# Reshaping a minibinder against an archaeal ArsR regulator

The target is an ArsR family transcriptional regulator from Candidatus Lokiarchaeota.

Target sequence: MHRTNMKLENLRLDLLKALSDETRLKLLEFLRHGNEICVCDIEKVFDKTQSTLSRHLKTLTQAGILESRRDGNKKLFKVKDTQIFKLLAVVDNLIKRNERFKKIVELQQKI

Starting minibinder: ESELERLARHRKALRAIYALSRAARRQGGREGELARFRYRFAIKMQAEKLLEKRARGEITPEEEEALEVLERLAREARQ

Structure prediction before any mutation:
């Protein structure tokens, strides 16, 4: 509403900041297949508290990366637009093309 | 009793992986594909955490055993 003078640069920065977190990137990967989650489903997998995971999911939602809906007493999250994964693939490809990191990338892909 | 089952008694995160392994074996179709994905994802998450601990010199002998099991499970799950 109040952002009538919002600039694309600021929106780009907000999106990139939302992605600049290890847990949030892993949450996106967990949601890659169009599945919905509630925090209760993932607490043990991520070894994080529900409050911490809820904060991360809220950050991704506020950046427009996820969307949420209520189902009874549970809040369910899913990826809003799968284009986010094409963006991440470009980031990965830039890293893979850099000879400085080649060995590290190859080791992580084995896991 | 499997190695994963034994280790899961003492580590909450491995109990989640154990439960996912059972779900992955029981489900077919799309639900089975998702269960196998979640299983692989959970294995990778825990292995990465232990690898970071090892890099910092903070890994215990029990955690080293868990890491070896997780790395084997990760390779098997890629099939």
């Amino acid at each position: 509403m109040h952002r009538t003078n919002m600039k694309l640069e600021n929106l780009r920065l907000d999106l990139l900041k939302a992605l600049s977190d290890e847990t949030r990137l892993k949450l996106l990967e967990f949601l890659r297949h169009g599945n919905e989650i509630c925090v209760c489903d993932i607490e043990k997998v991520f070894d994080k508290t529900q409050s911490t995971l809820s904060r991360h999911l809220k950050t991704l939602t506020q950046a427009g990366i996820l969307e949420s809906r209520r189902d009874g007493n549970k809040k369910l999250f899913k990826v809003k637009d799968t284009q986010i994964f094409k963006l991440l693939a470009v980031v990965d490809n830039l890293i893979k093309r850099n000879e400085r990191f080649k060995k590290i990338v190859e080791l992580q892909q084995k896991i | 009793e499997s190695e994963l089952e034994r280790l899961a008694r003492h580590r909450k995160a491995l109990r989640a992986i154990y439960a996912l392994s059972r779900a992955a074996r029981r489900q077919g179709g799309r639900e089975g594909e998702l269960a196998r994905f979640r299983y692989r994802f959970a294995i990778k998450m825990q292995a990465e955490k232990l690898l970071e601990k090892r890099a910092r010199g903070e890994i215990t002998p029990e955690e080293e055993e868990a890491l070896e099991v997780l790395e084997r499970l990760a390779r098997e799950a890629r099939q």

Every structure and outcome here is a computer prediction, and none has been checked by experiment.

## The binder's second and third helices

The first variant is A16→L/Q46→A. In helix 2, the binder's A16 rests against target K44, while its Q46, in helix 3, only grazes target K44, V45 and D47. The variant ranks worse than the starting design and has no reliable predicted pose. Leucine may be too bulky for the space alanine occupies, though either mutation could be responsible.

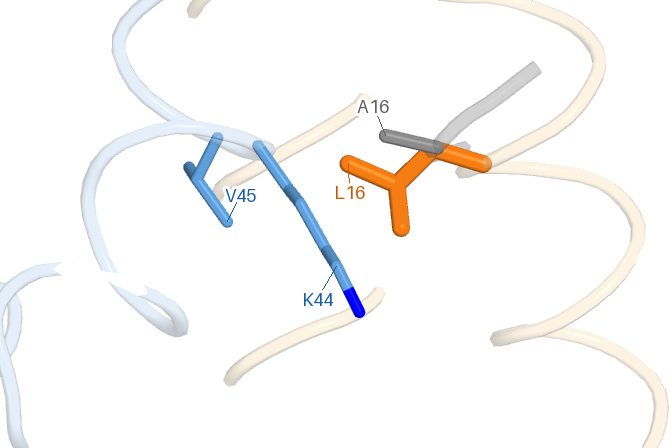
A16→L beside target K44 and V45, with the old side chain in gray, the new one in orange and target residues in blue. Only one of the repeated predictions is pictured each time, with dashes for its possible hydrogen bonds; the discussion ignores those that don't recur across predictions.

F41→Y/K49→Y changes two helix 3 residues. F41 lies among target K26, E29, F30, V45 and F46, and K49 makes a salt bridge to target D47 and a hydrogen bond to the backbone of target F46. This pair is predicted to impair binding, and the binder's placement becomes uncertain. Tyrosine cannot replace lysine's charge, and at 41 it brings a hydroxyl into a partly greasy patch.

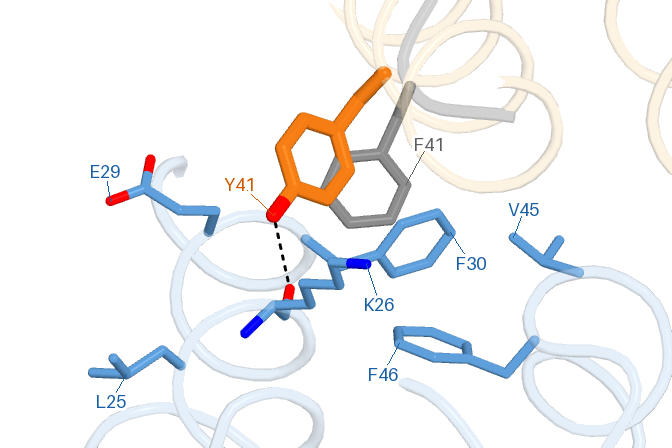
F41→Y with target L25, K26, E29, F30, V45 and F46.

In Q46→E/A47→G/R78→K, the original residues make little contact: Q46 skims the target, A47 has no consistent partner, and R78, in helix 4, brushes target K110 and I111. The result ranks worse, without a dependable pose. Glycine might loosen helix 3, but the contacts offer little explanation.

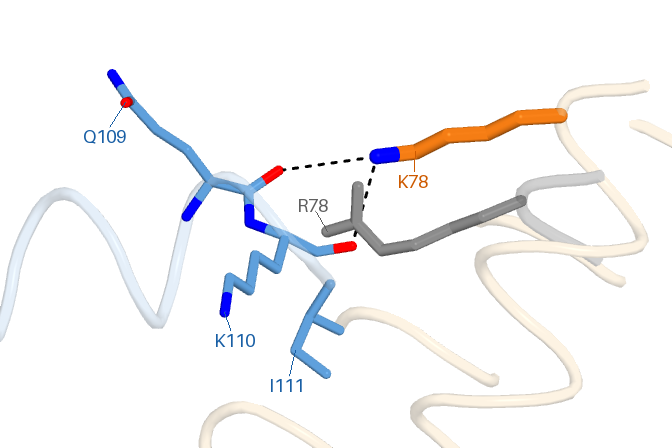
R78→K near target Q109, K110 and I111.

Next comes A13→E/F37→G/K44→I/R78→S. The binder's F37 leans on target F30 and H33. Its A13 is just within reach of target K44, and its own K44 and R78 graze the target's C-terminus. This variant also ranks below the start, and no clear complex emerges. Losing the ring at 37 is a plausible cause, since glycine leaves nothing to cover target F30.

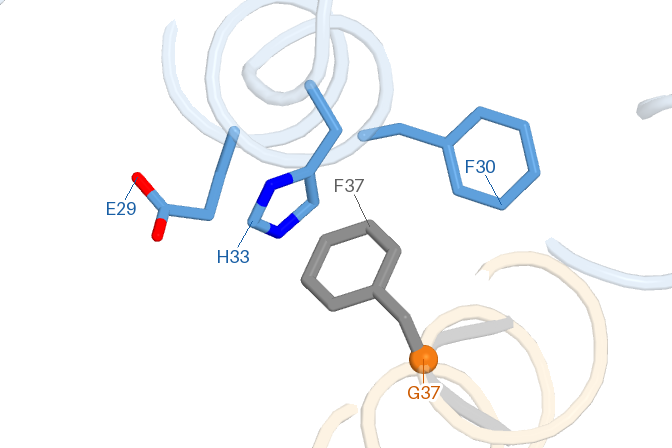
F37→G near target E29, F30 and H33, with the variant laid onto the earlier design's pose.

## Around target F30 and D47

K12→R/E33→K/F37→H/R38→Q spans both helices. The binder's K12 lies against target K44, F37 touches target F30 and H33, R38 also meets F30, and E33 has no regular contact. The combination is predicted to improve binding and becomes the current lead.

R12 now forms a salt bridge with target D47. H37 stays against target H33 and adds a hydrogen bond to the backbone of target F30. Q38 still covers F30, the binder's K33 remains free, and its R30 loses a hydrogen bond to the backbone of target H33. The new polar pairings probably help, with histidine serving as both a flat ring and a hydrogen-bond partner, but no single mutation can take the credit.

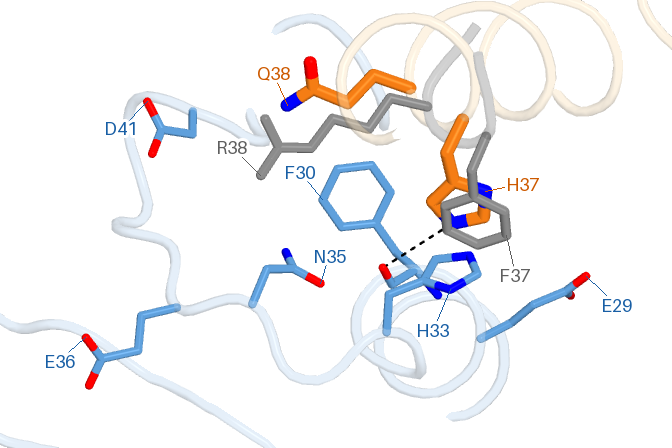
F37→H and R38→Q with target E29, F30, H33 and N35 among the residues drawn.

R12→V/A16→S/F41→A alters the arginine paired with target D47, the alanine beside target K44 and the ring lying across target F30 and its neighbors. It ranks far worse than the current lead and cannot be placed with confidence. Valine cannot make the salt bridge, and alanine may leave too little side chain at 41.

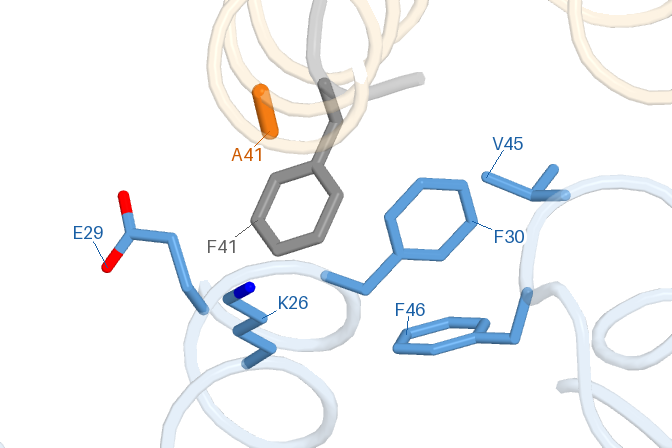
F41→A with target K26, E29, F30, V45 and F46.

With F41→Y/Q46→K/L51→M/A74→T, the same ring changes along with L51, which touches target I111. The binder's Q46 and A74 have no lasting contacts here. Predicted binding is greatly impaired, and the pose is unresolved. Tyrosine at 41 has now appeared in two losing variants, which casts suspicion on its added size and polarity without isolating it.

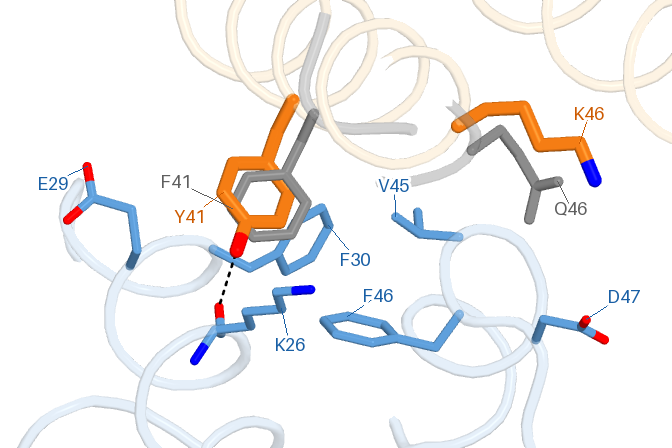
F41→Y and Q46→K with target K26, E29, F30, V45, F46 and D47.

R12→L/Q38→G/F41→S replaces the partner of target D47 and two residues that cover target F30. The ranking is far worse, with no trustworthy arrangement of the chains. A likely reading is that the variant gives up a charge pair and strips cover from an aromatic side chain at the same time.

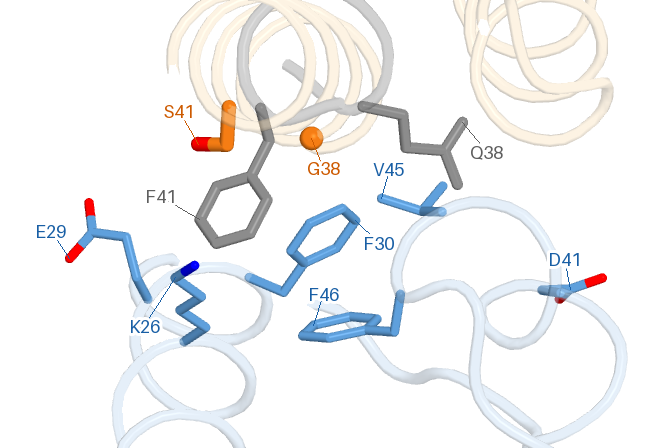
F41→S and Q38→G with target F30 and nearby K26, E29, V45 and F46.

A13→I/F41→V puts branched hydrophobic residues at two sites: A13, which now grazes target D47, and F41, with its broad contact around target F30. It ranks worse than the current lead, and its docking is uncertain. Valine covers less surface than phenylalanine and isoleucine needs more room than alanine, but this pair cannot show which matters.

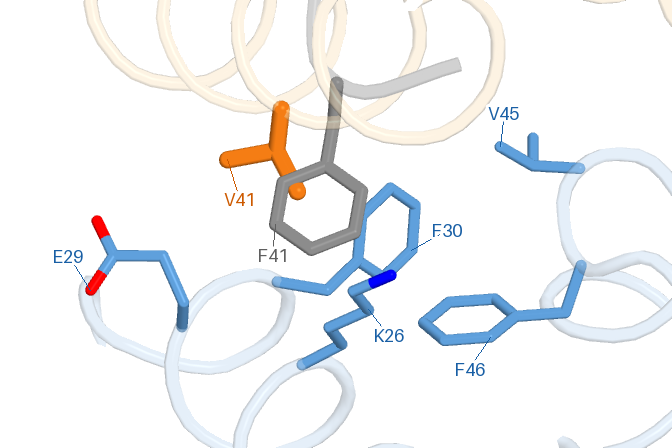
F41→V with target K26, E29, F30, V45 and F46.

## Helix 2 and the target's K44 to D47 stretch

In A16→L/L20→I/R78→E, A16 starts against target K44 and L20 at the edge of target V45. In the current lead, R78 hydrogen-bonds to the backbone of target K110 and I111. The variant is predicted to impair binding and yields no settled pose. Leucine at 16 may again crowd the target, and glutamate cannot donate arginine's hydrogen bonds.

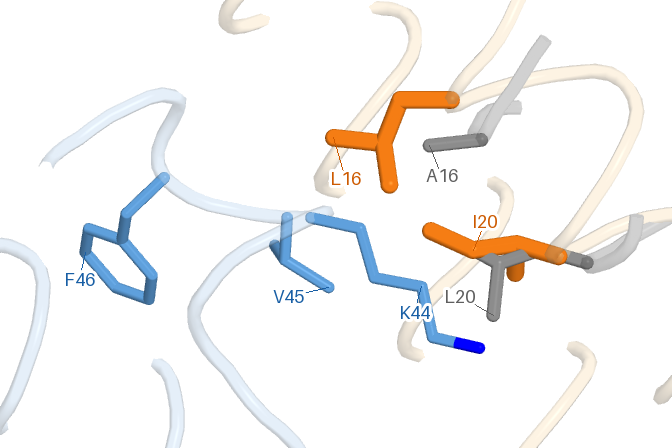
A16→L and L20→I near target K44, V45 and F46, with the variant laid onto the earlier design's pose.

A13→I/A16→G enlarges the binder residue just touching target D47 and shrinks the one against target K44. This ranks worse, and the complex is poorly defined. The contacts do not reveal why.

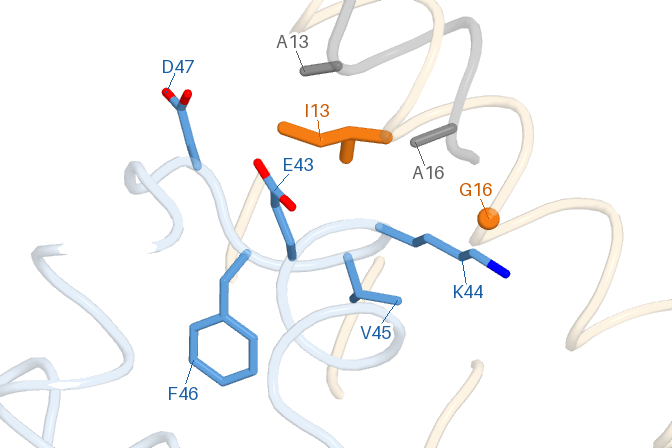
A13→I and A16→G beside target E43 through D47.

A13→I/E71→L pairs the same mutation near target D47 with one at E71, a helix 4 residue without a stable target contact. Again the design ranks below the current lead, with no convincing pose. Isoleucine at 13 apparently is not enough to help in this setting, though leucine at 71 could have a cost of its own.

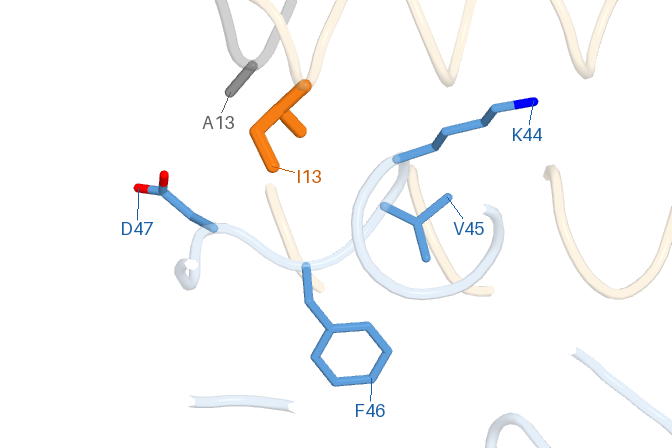
A13→I beside target K44, V45, F46 and D47.

A13→I/A16→G/L34→A combines the two helix 2 mutations, near target D47 and K44, with a change to L34, which sits against target N35 at the start of helix 3. It ranks better, and all three mutations carry forward.

I13 now presses against target D47, G16 only skims target K44 and V45, and A34 keeps the contact with target N35. The binder's R9 gains a salt bridge to D47, L20 reaches V45, and H37 hydrogen-bonds to target E29. Meanwhile F41 leaves target F46, E48 loses its salt bridge to target K26, and E52 moves away from the like charge of target E22.

Because A13→I/A16→G ranked worse on the same parent, L34→A makes the difference in this background. The shorter side chain may let the binder settle at a slightly different angle.

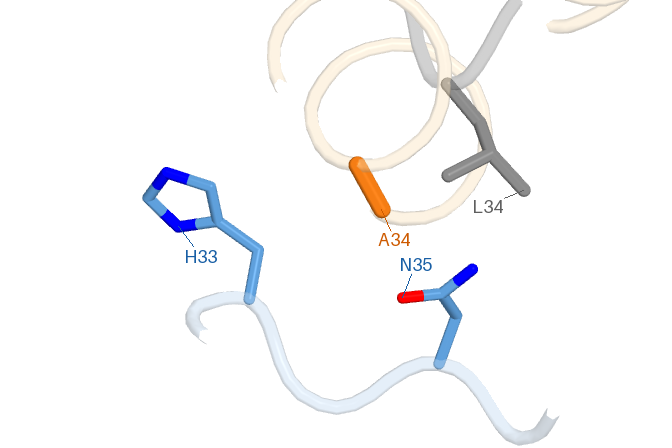
L34→A beside target H33 and N35.

## Helix 3 across target K26, F30 and F46

I13→Q/K33→S/A34→T/M45→E touches several parts of the interface. I13 meets target D47, K33 brushes target H33, A34 meets target N35, and M45 lies against target K26 and F46. The set is predicted to impair binding severely, leaving no credible pose. Glutamate might seem a match for K26, but putting a charge against the F46 ring could cost more than it gains. The other mutations may contribute too.

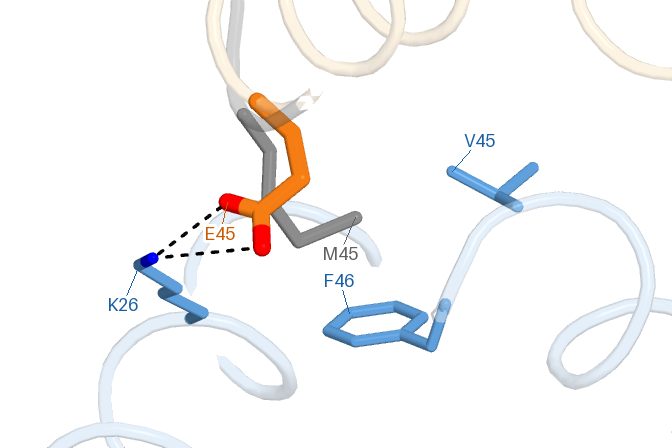
M45→E with target K26, V45 and F46.

In I13→D/L20→I/Q38→L/F41→Y, I13 and L20 begin against target D47 and V45, respectively. Q38 covers target F30 and hydrogen-bonds to its backbone and to target N35, while F41 touches target K26, E29 and F30. The variant ranks far worse, and the binder finds no definite position. Aspartate at 13 would probably repel D47, leucine cannot make Q38's hydrogen bonds, and tyrosine at 41 remains suspect.

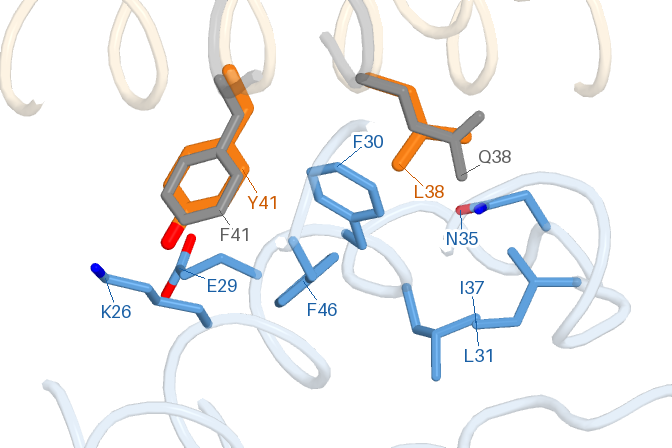
F41→Y and Q38→L with target K26, E29, F30 and N35 among the residues drawn.

Q27→E/F41→V changes a loop residue with no consistent target contact and the ring against target K26, E29 and F30. Predicted binding improves, making this the current lead.

V41 keeps the contact with F30, and E27 stays clear of the target. I13 gains target V45, while L20 loses it and A34 slips away from target N35. Valine at 41 was part of an earlier losing variant, so its value seems to depend on context. F41 had already left target F46 in this parent, and a compact hydrophobic residue may now suffice. An indirect contribution from E27 is also possible.

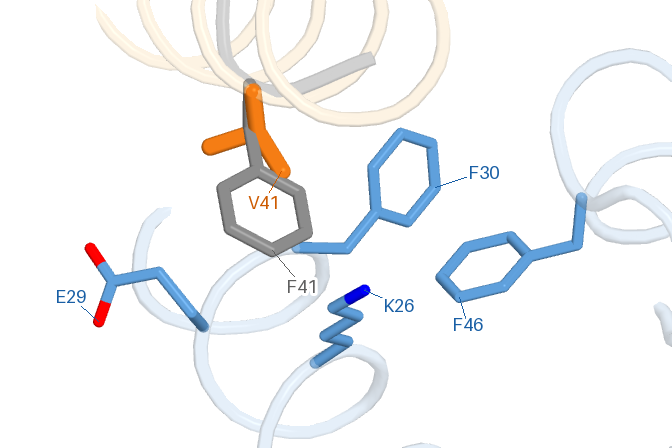
F41→V with target K26, E29, F30 and F46.

## The target's H33 loop and the edges of the interface

R12→H/K33→I/Q38→R/E48→K alters R12, which here hydrogen-bonds to the backbone of target E43 and F46, and Q38, which rests on target F30. K33 and E48 only graze target H33 and K26, respectively. The variant ranks far worse.

H12 makes just glancing contact with target E43 and K44, I33 still brushes H33, and K48 has no steady partner. R38 hydrogen-bonds to the backbone of target F30 and N35 and lies against target F30 and I37. Contact with target V45 passes from I13 back to L20. The gains at 38 do not rescue the design, perhaps because histidine is too short to replace R12's backbone bonds.

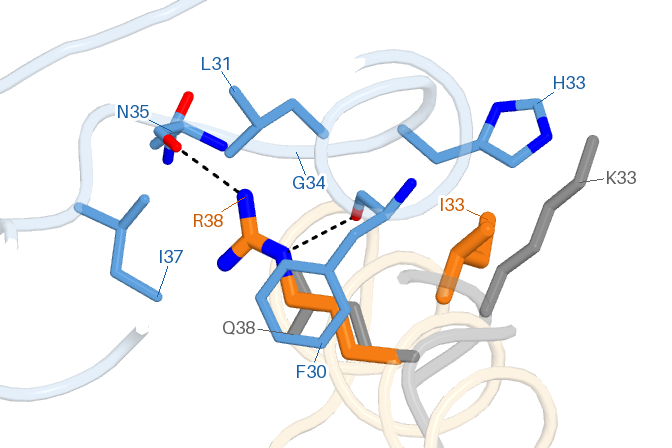
Q38→R and K33→I with target F30, H33, N35 and I37 among the residues drawn.

L14→F/A66→Q changes residues in helices 2 and 4, neither in regular contact with the target. It ranks better and takes over as the current lead. The new side chains also stay off the target, and I13 and K49 lose some close packing with target D47. The contacts do not explain the gain, which might come from changes within the binder's own fold.

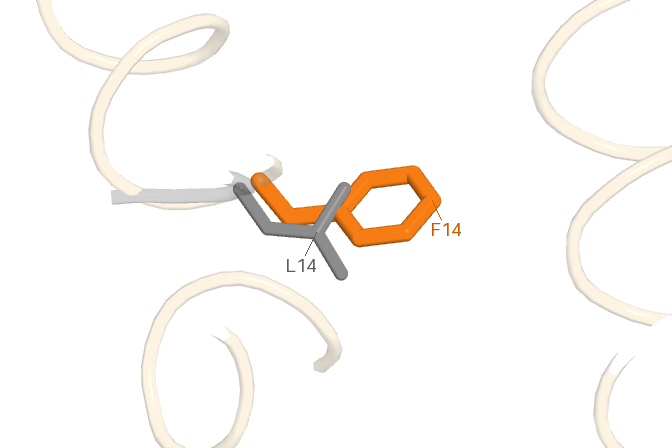
L14→F, with no target residue close enough to be drawn.

R30→E/L70→A replaces R30, at the fringe of target H33 and G34, and L70, a helix 4 residue with no persistent target contact. A large impairment of binding is predicted. Neither new residue holds a target contact. R9 gains a salt bridge to target D47 and I13 returns to it, but R12 loses its hydrogen bond to the backbone of target F46. Shortening L70 may weaken the helical bundle, or the charge reversal may shift the binder, and the two cannot be separated here.

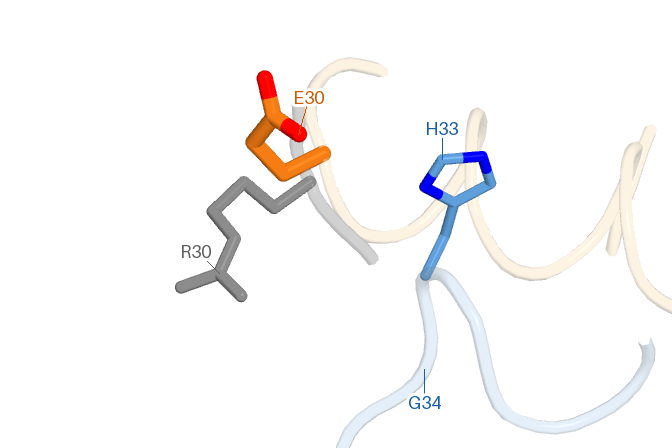
R30→E near target H33 and G34.

## The resulting interface

The best design overall is the one reached with L14→F/A66→Q. It ranks far better than the start and has a confidently predicted interface. Relative to the start, it carries K12→R/A13→I/L14→F/A16→G/Q27→E/E33→K/L34→A/F37→H/R38→Q/F41→V/A66→Q.

Final sequence: ESELERLARHRRIFRGIYALSRAARREGGREGKAARHQYRVAIKMQAEKLLEKRARGEITPEEEEQLEVLERLAREARQ

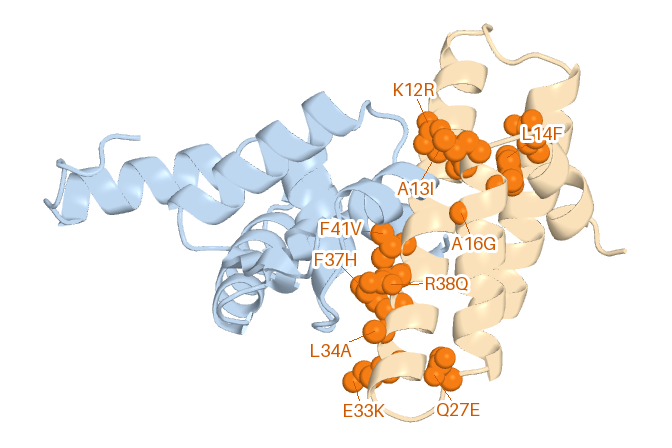
The whole final complex, with the target in pale blue, the binder in pale orange and side chains that differ from the start as orange spheres.

The predictions favor a binder that covers the target's F30, V45 and F46 with nonpolar surface and places polar partners around them. In the final model, the binder's L20, Q38 and V41 cover F30, I13 and A42 meet V45, and I13 and M45 meet F46. Position 41 appears to suit a hydrophobic side chain, with valine working once the surrounding positions have changed.

At target D47, the predictions favor long, positive side chains. The binder's R12 and K49 both form salt bridges there, and R12 also bonds to the backbone of target E43 and F46. On the other side, a polar ring suits position 37, where histidine hydrogen-bonds to target E29 and lies against target R32 and H33. Small residues are favored at 34, beside target N35, and at 16.

The choices to avoid, all inferred from variants with several mutations, are tyrosine, serine or alanine at 41, leucine at 16, an acid at 13 or 45, and the loss of arginine at 12. The binder's E52 still sits near the like charge of target E22, and no variant tests changing it. Positions away from the target also deserve care, since mutations there accompany both better and much worse predicted binding.